Designing a minibinder for a putative pre-16S rRNA nuclease

Our target is a putative pre-16S rRNA nuclease from Pseudomonadota. The site is one face of a helix, together with the loop leading into it and a neighbouring strand.

Here is the target: MATENNEPALRRGKHAGMVLGFDFGSKRIGVATGQAVSATASSLTVLQNQKSSLWTAIEKILDEWQPETLIVGLPLDLDGQETPVSLAARKFAGRLHGRFGLPVEFQDERFTSMDASRQFAELRSQGGVRRKDGALLDAAAARNITQAWLEARSQQS

And here is the starting design, a minibinder of 92 residues: QTKNVNFTPLPGGEVLVKATYDGVTLLEVRVDADLEKGVAQLRKMLKIWKKDDDDDDDDDDDDDEDDKWLDKLFDKAVEKAEKELEKVKKKQ

In silico complex, binder last:
Amino acid sequence: MATENNEPALRRGKHAGMVLGFDFGSKRIGVATGQAVSATASSLTVLQNQKSSLWTAIEKILDEWQPETLIVGLPLDLDGQETPVSLAARKFAGRLHGRFGLPVEFQDERFTSMDASRQFAELRSQGGVRRKDGALLDAAAARNITQAWLEARSQQS
Amino acid sequence: QTKNVNFTPLPGGEVLVKATYDGVTLLEVRVDADLEKGVAQLRKMLKIWKKDDDDDDDDDDDDDEDDKWLDKLFDKAVEKAEKELEKVKKKQ
């Protein structure tokens, strides 16, 4: 029996081109899926950032979507320097890698600030922004992070 | 293992400090090449990193052990960067 399996992904069951993006926050974490083939990202869910439930919830998402790569947004300041939240996001990324063994890449959230302005305009054209849409905004932020990452990759190839 | 701390001189008297563990970048910051200013900037980042960890509740202690290796790696990155900044200062 000759198994040339030296691919770590075979044991975890990875879907080609699948990625998950995370919008890290101290209270909530937005999650989005992405497909590198189509360069398309979609909002998935918002998780509570509570140690008692967070990692179990992430594990279930990883089991379902089996991504090749995880993406974490970096909320750097205008000069591109670390902020308290960006350092916490890097710590979160280190925990993702340590717990699940998957590659983790970062997406600079400054490149998605123009998208925030477009999102606001789109919400206005759809009848305004409702004050109970916070969870939708968190998942949309994760989608925007993932989409920006996918678009940057497609332009490089 | 794959612990790397890289220092890249930049125009205008700054140094880019990048600390990576196993492909994950734990720190990427521009600091002044002047020793006192650069070290102060790095130690500020270290305090922020450790303060975030110190805000934990009394939840699972075993999960907190998973993060202590990250803290040690960050400490090492700061110490190594401090030594490299001293070398840059001597070349000025």

The target's loop offers D79 through E82, and its strand V104 and F106. Its helix mixes nonpolar surface at P84, L87, A88 and G94 with H97 and the positively charged R90, K91, R95 and R99. The binder faces these mainly with its third strand, two helices and an acidic loop.

Each step makes one swap in the working design, meaning the best binder so far. Every structure and binding outcome here is a computer prediction, not a measurement.

Step 1. Let's talk about D52I. It is predicted to help binding, and it joins the working design. The aspartate, in the binder's acidic loop, rests against target A88 alone, whereas isoleucine also reaches L87 and K91. Binder D53 loses its salt bridge to target K91, but covering a largely nonpolar patch with hydrocarbon probably outweighs that.

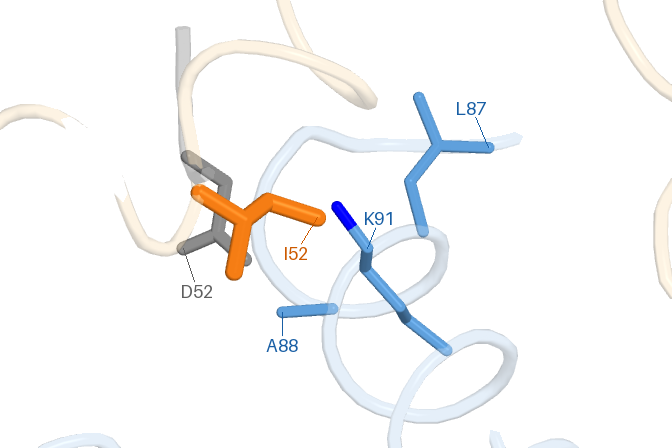
D52I beside target L87, A88 and K91, with the old side chain in gray, the new one in orange and target residues in blue. Dashes in these pictures mark polar contacts in a single prediction; the text counts only contacts that most of the models share.

Step 2. Consider L27E, which is expected to worsen binding sharply. This leucine, on the binder's third strand, only grazes target E82, L87 and R90, yet with glutamate the binder cannot be placed reliably at all. Perhaps the leucine supports the binder's own fold, in surroundings that tolerate a polar group badly. We keep L27.

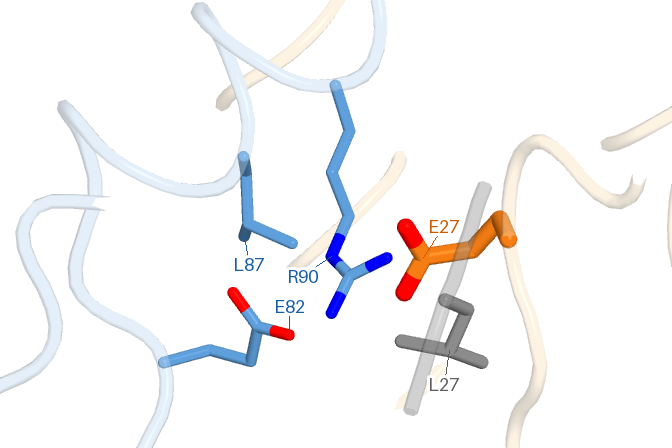
L27E with target E82, L87 and R90.

Step 3. A quick pass on D53Y: it seems to hurt modelled binding. In the working design, this loop aspartate forms a salt bridge with target R95. Tyrosine lies against K91 and R95 instead, and binder R30 stops packing against target Q81. A bulky neutral ring may suit this basic patch less well than an acid, so D53 stays.

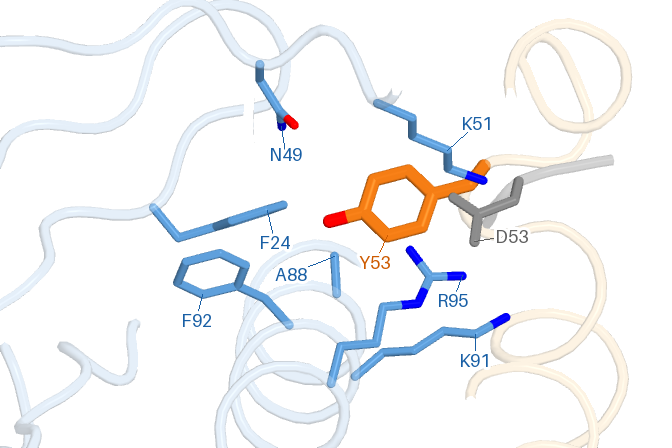
D53Y among target residues including K51, K91 and R95.

Step 4. With D63L, predicted binding comes out about equal to that of the working design. Neither side chain at this loop position makes lasting contact with the target, which probably explains why such a different chemistry matters so little. The swap is not kept.

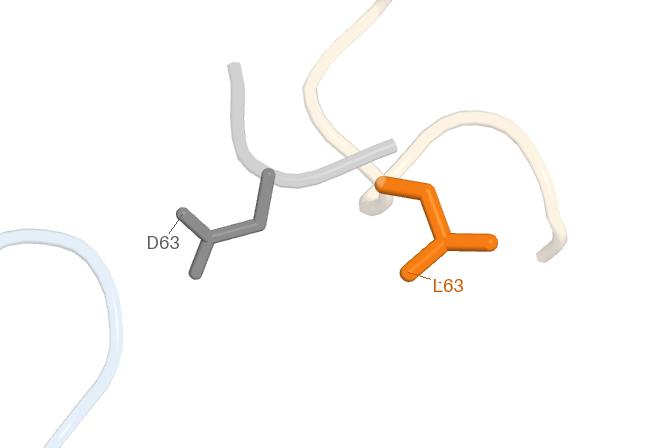
D63L, with the old binder laid onto the new pose and no target residue near enough to draw.

Step 5. Let's talk about E28W. It hurts predicted binding badly and is dropped. On the third strand, glutamate makes a backbone hydrogen bond to target E82. Tryptophan makes one to R90 instead and also leans against that arginine. These contacts don't explain so large a loss, though removing a negative charge near a basic helix could contribute.

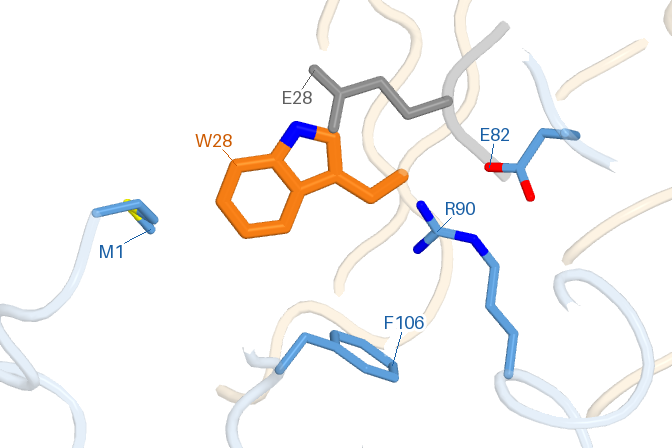
E28W with target M1, E82, R90 and F106.

Step 6. Consider D66E, which tends to leave computed binding alone. Both acids, on the binder's second helix, form a salt bridge with target R99. The longer glutamate also touches R95, and binder D53 regains its bridge to target K91, with no clear benefit. Similar polar side chains appear interchangeable here, and we stay with D66.

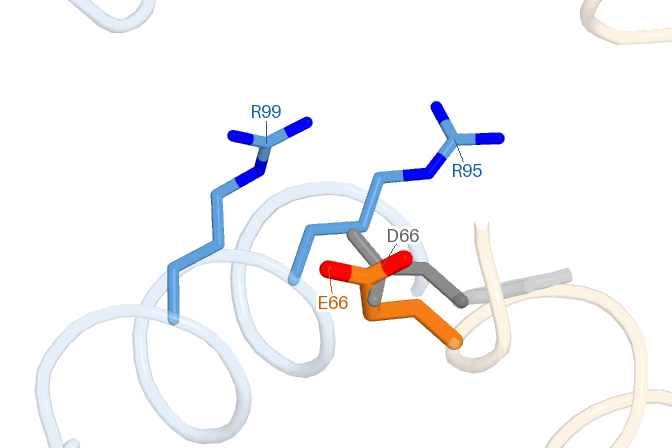
D66E beside target R95 and R99.

Step 7. A quick pass on L27Q: it seems to hurt predicted binding severely. Once again, leucine's light contact with target E82, L87 and R90 gives way to a complex too uncertain to interpret. Glutamine is neutral, so charge alone cannot account for both swaps at this position. The likelier common cause is the loss of a hydrophobic side chain, and L27 remains.

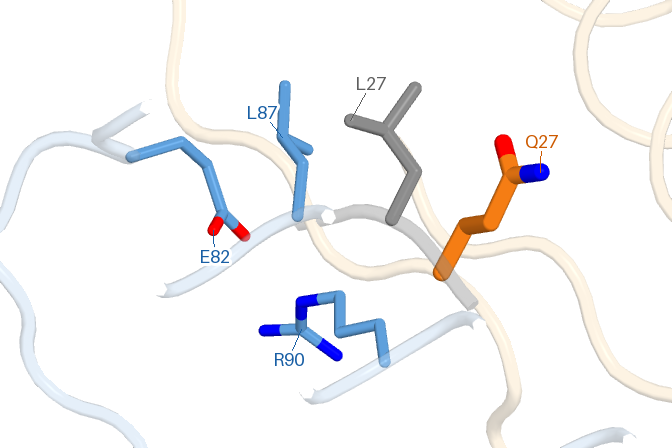
L27Q with target E82, L87 and R90.

Step 8. With I52L, modelled binding comes out weaker than for the working design. Leucine in this loop meets the same target residues as isoleucine, namely L87, A88 and K91, so the contacts leave the difference unexplained. Isoleucine branches closer to the backbone and may fit the patch or steady the loop better. We hold on to I52.

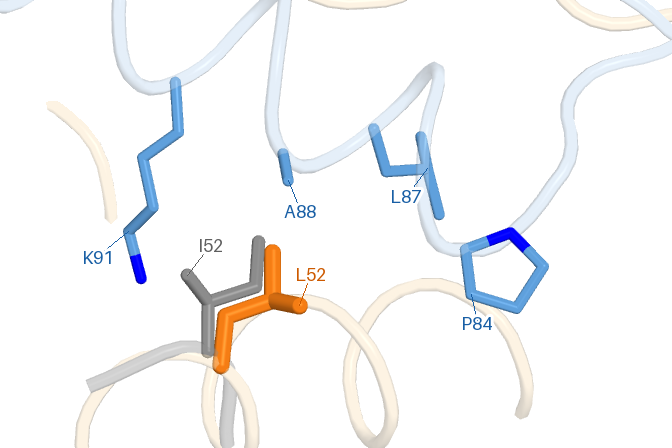
I52L against target P84, L87, A88 and K91.

Step 9. Let's talk about I48G. It is predicted to hurt binding a great deal. Isoleucine on the binder's first helix covers target P84 and L87, while glycine keeps no stable contact. Binder M45 also loses target L87, and binder W49 loses target R90. Removing the side chain probably leaves a gap in this hydrophobic cluster, and glycine may loosen the helix too. I48 stays.

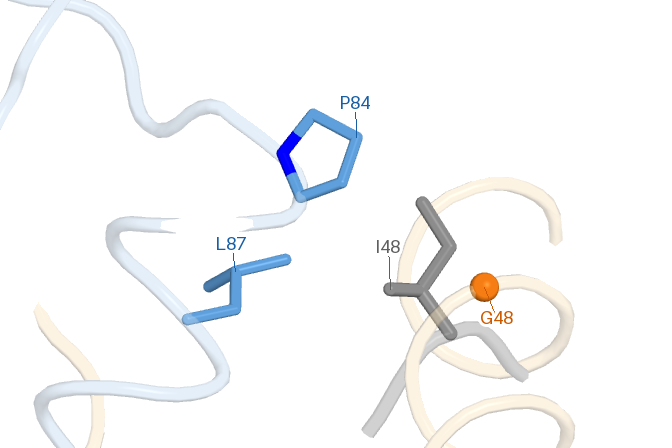
I48G beside target P84 and L87.

Step 10. Consider T25I, which is expected to leave binding much as it is. Both residues make a backbone hydrogen bond from the third strand to target R90, a bond that needs no particular side chain. Isoleucine adds contact with target F106, but apparently gains little from it, and we retain threonine.

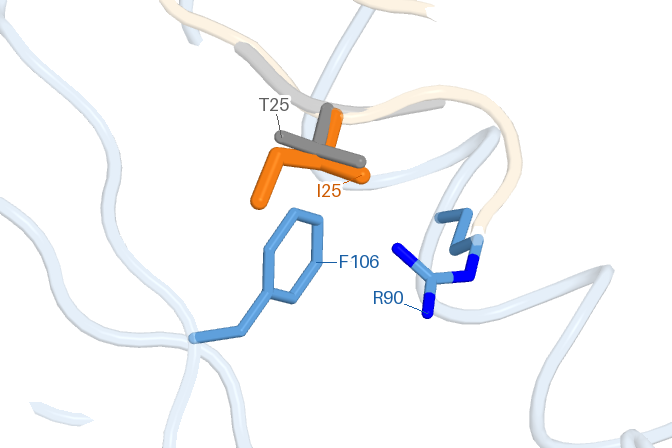
T25I with target R90 and F106.

Step 11. A quick pass on D22Q: it seems to hurt computed binding. This loop aspartate both hydrogen-bonds to target H97 and nestles against it, whereas glutamine keeps only the bond. The third strand's backbone bonds also rearrange: binder E28 switches from target E82 to R90, and binder T25 and R30 lose theirs to target R90 and Q81. The short acid may fit H97 better, although we cannot separate that from the strand changes. We keep D22.

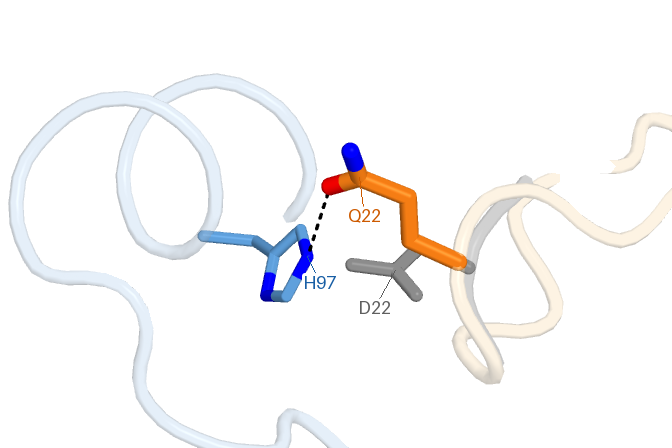
D22Q beside target H97.

Step 12. With V29L, predicted binding comes out stronger than for the working design. Valine on the third strand touches target E82, and the longer leucine reaches R90 as well. Binder L26 and E28 now make the backbone bonds to target R90, while those from binder T25 to R90, E28 to E82 and R30 to Q81 disappear. Binder L26 also settles against target G94, and binder Y21 against target H97. The gain plausibly comes from this broader packing. V29L goes forward alongside D52I.

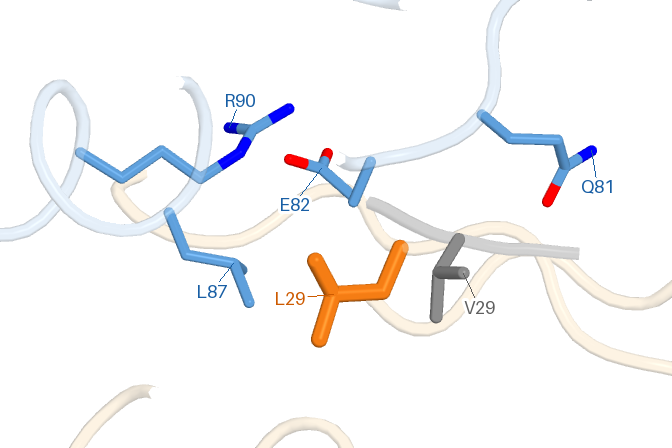
V29L with target Q81, E82, L87 and R90.

Step 13. Let's talk about Y21W. It hurts binding in the prediction. Either ring, on the binder's second strand, lies against target H97. Elsewhere, binder R30 gains contact with target G80, but binder D53, D66 and L70 lose their packing against target K51, R95 and K91, respectively. The larger ring may nudge the binder out of its fit, so tyrosine stays.

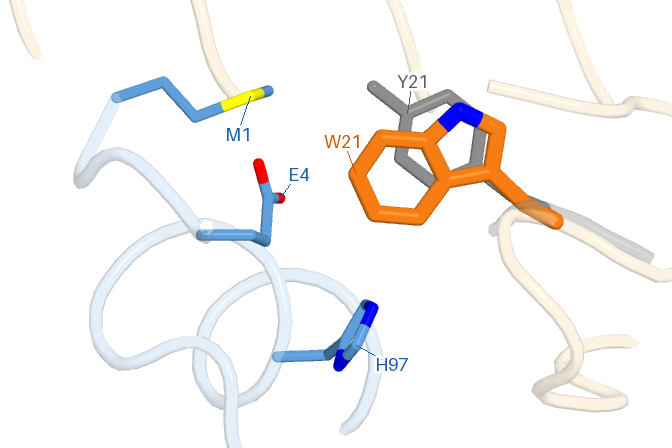
Y21W with target M1, E4 and H97.

Step 14. Consider E28A, which is expected to worsen binding greatly. This strand position's backbone bond moves from target R90 back to E82. Binder T25 recovers its bond to R90, while binder L26 loses both R90 and G94. Since a small and a large replacement both fare badly, glutamate itself probably matters, perhaps through its charge, even though its hydrogen bond involves the backbone. We keep E28.

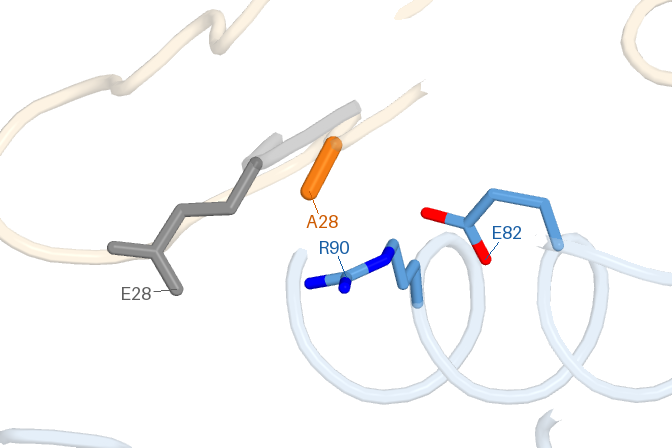
E28A beside target E82 and R90.

Step 15. A quick pass on L70D: it seems to hurt modelled binding heavily. Leucine on the second helix spreads across target K91, G94 and R95, while aspartate touches only K91. Binder D66 also loses target R95 and R99, and binder L26 loses its backbone bond to R90. The open surface at G94 probably needs nonpolar cover despite the positive charges around it. L70 remains.

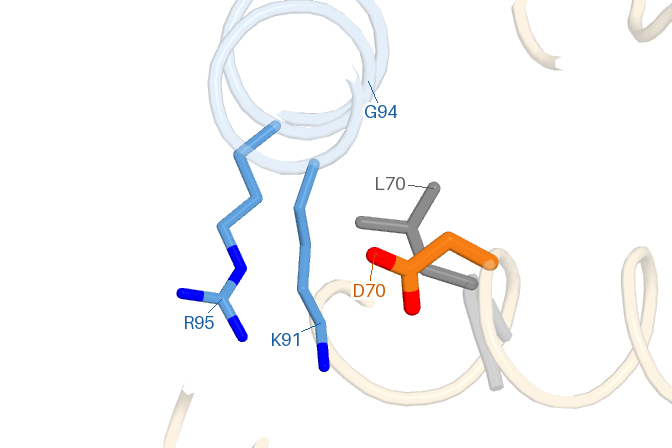
L70D against target K91, G94 and R95.

Step 16. With D66F, computed binding comes out far weaker than for the working design. Aspartate touches target R95 and pairs with R99. Phenylalanine sits on G94 instead, and binder L26, W69 and L70 all lose contact with that glycine. The ring appears to crowd out residues that already fit there, so we discard the swap.

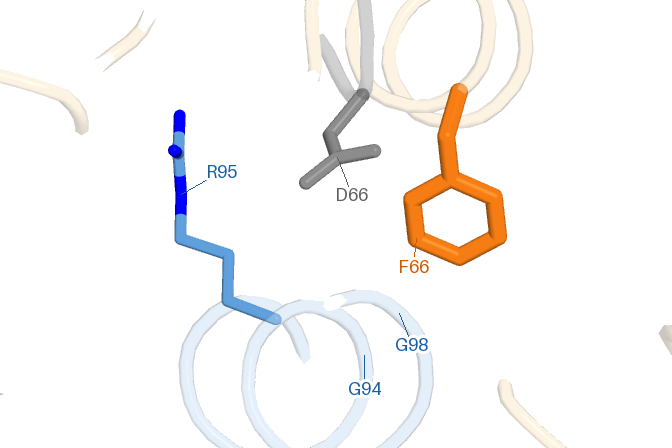
D66F near target G94, R95 and G98, with the old binder laid onto the new pose.

Step 17. Let's talk about D66Q. It doesn't appreciably change predicted binding. Glutamine gives up the salt bridge but still rests against target R99, and binder D67 takes over the packing against R95. The charge at position 66 therefore looks dispensable, which points to bulk or hydrophobicity as the trouble with phenylalanine. The working design keeps D66.

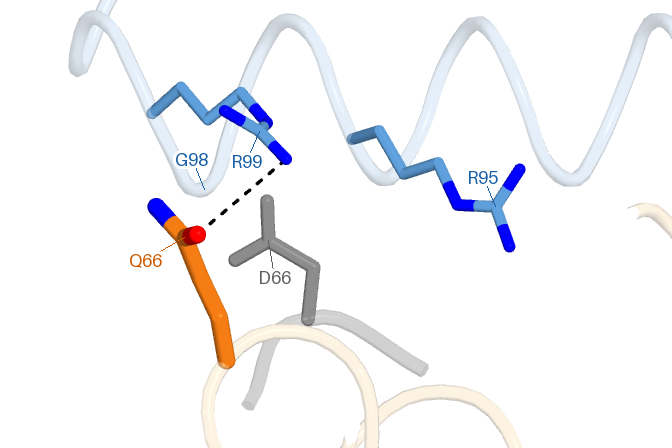
D66Q near target R95, G98 and R99.

Step 18. Consider D53E, which tends to leave modelled binding alone. The loop aspartate touches target K51 and forms a salt bridge with R95, whereas glutamate only brushes R95. Taken with the tyrosine result, this suggests that an acid near the basic patch matters more than any exact pairing. The swap is not adopted.

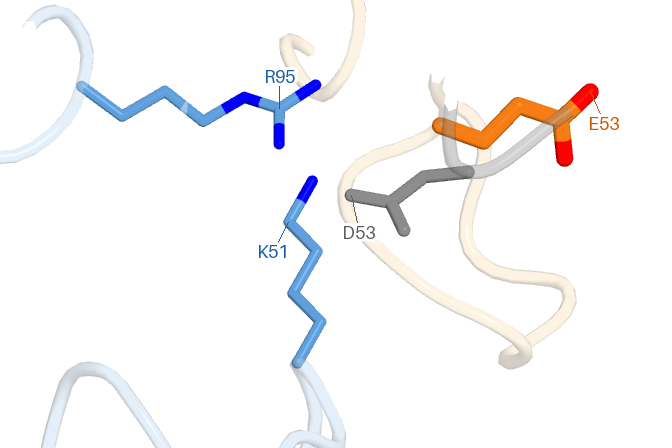
D53E with target K51 and R95.

The best design overall is D52I+V29L. It is predicted to bind far better than the starting design, and its interface is modelled with confidence.

Here is its sequence: QTKNVNFTPLPGGEVLVKATYDGVTLLELRVDADLEKGVAQLRKMLKIWKKIDDDDDDDDDDDDEDDKWLDKLFDKAVEKAEKELEKVKKKQ

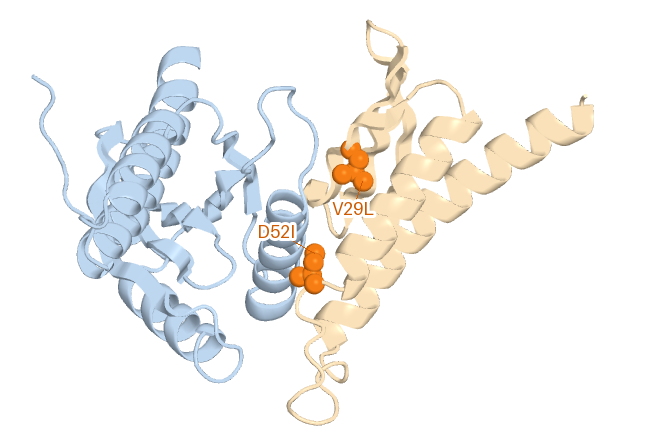
The whole final complex, with the target in pale blue, the binder in pale orange and the side chains changed by D52I+V29L as orange spheres.

So what does this target want from a binder? The predictions favor well-fitted hydrocarbon along its helix: binder isoleucines at 48 and 52 over target P84, L87 and A88, leucine at 29 reaching target R90, and leucine at 70 over target G94. They also favor leucine at binder position 27, although it hardly meets the target.

Around that core, they favor glutamate at binder position 28, on a strand held by backbone bonds to target R90, and binder Y21 and D22 beside target H97. Either acid serves at binder position 53, and aspartate, glutamate or glutamine at 66. They argue against polar residues at binder position 27, aspartate at 70, glycine at 48, leucine at 52, glutamine at 22 and alanine at 28, and against adding aromatic bulk at 21, 28, 53 or 66.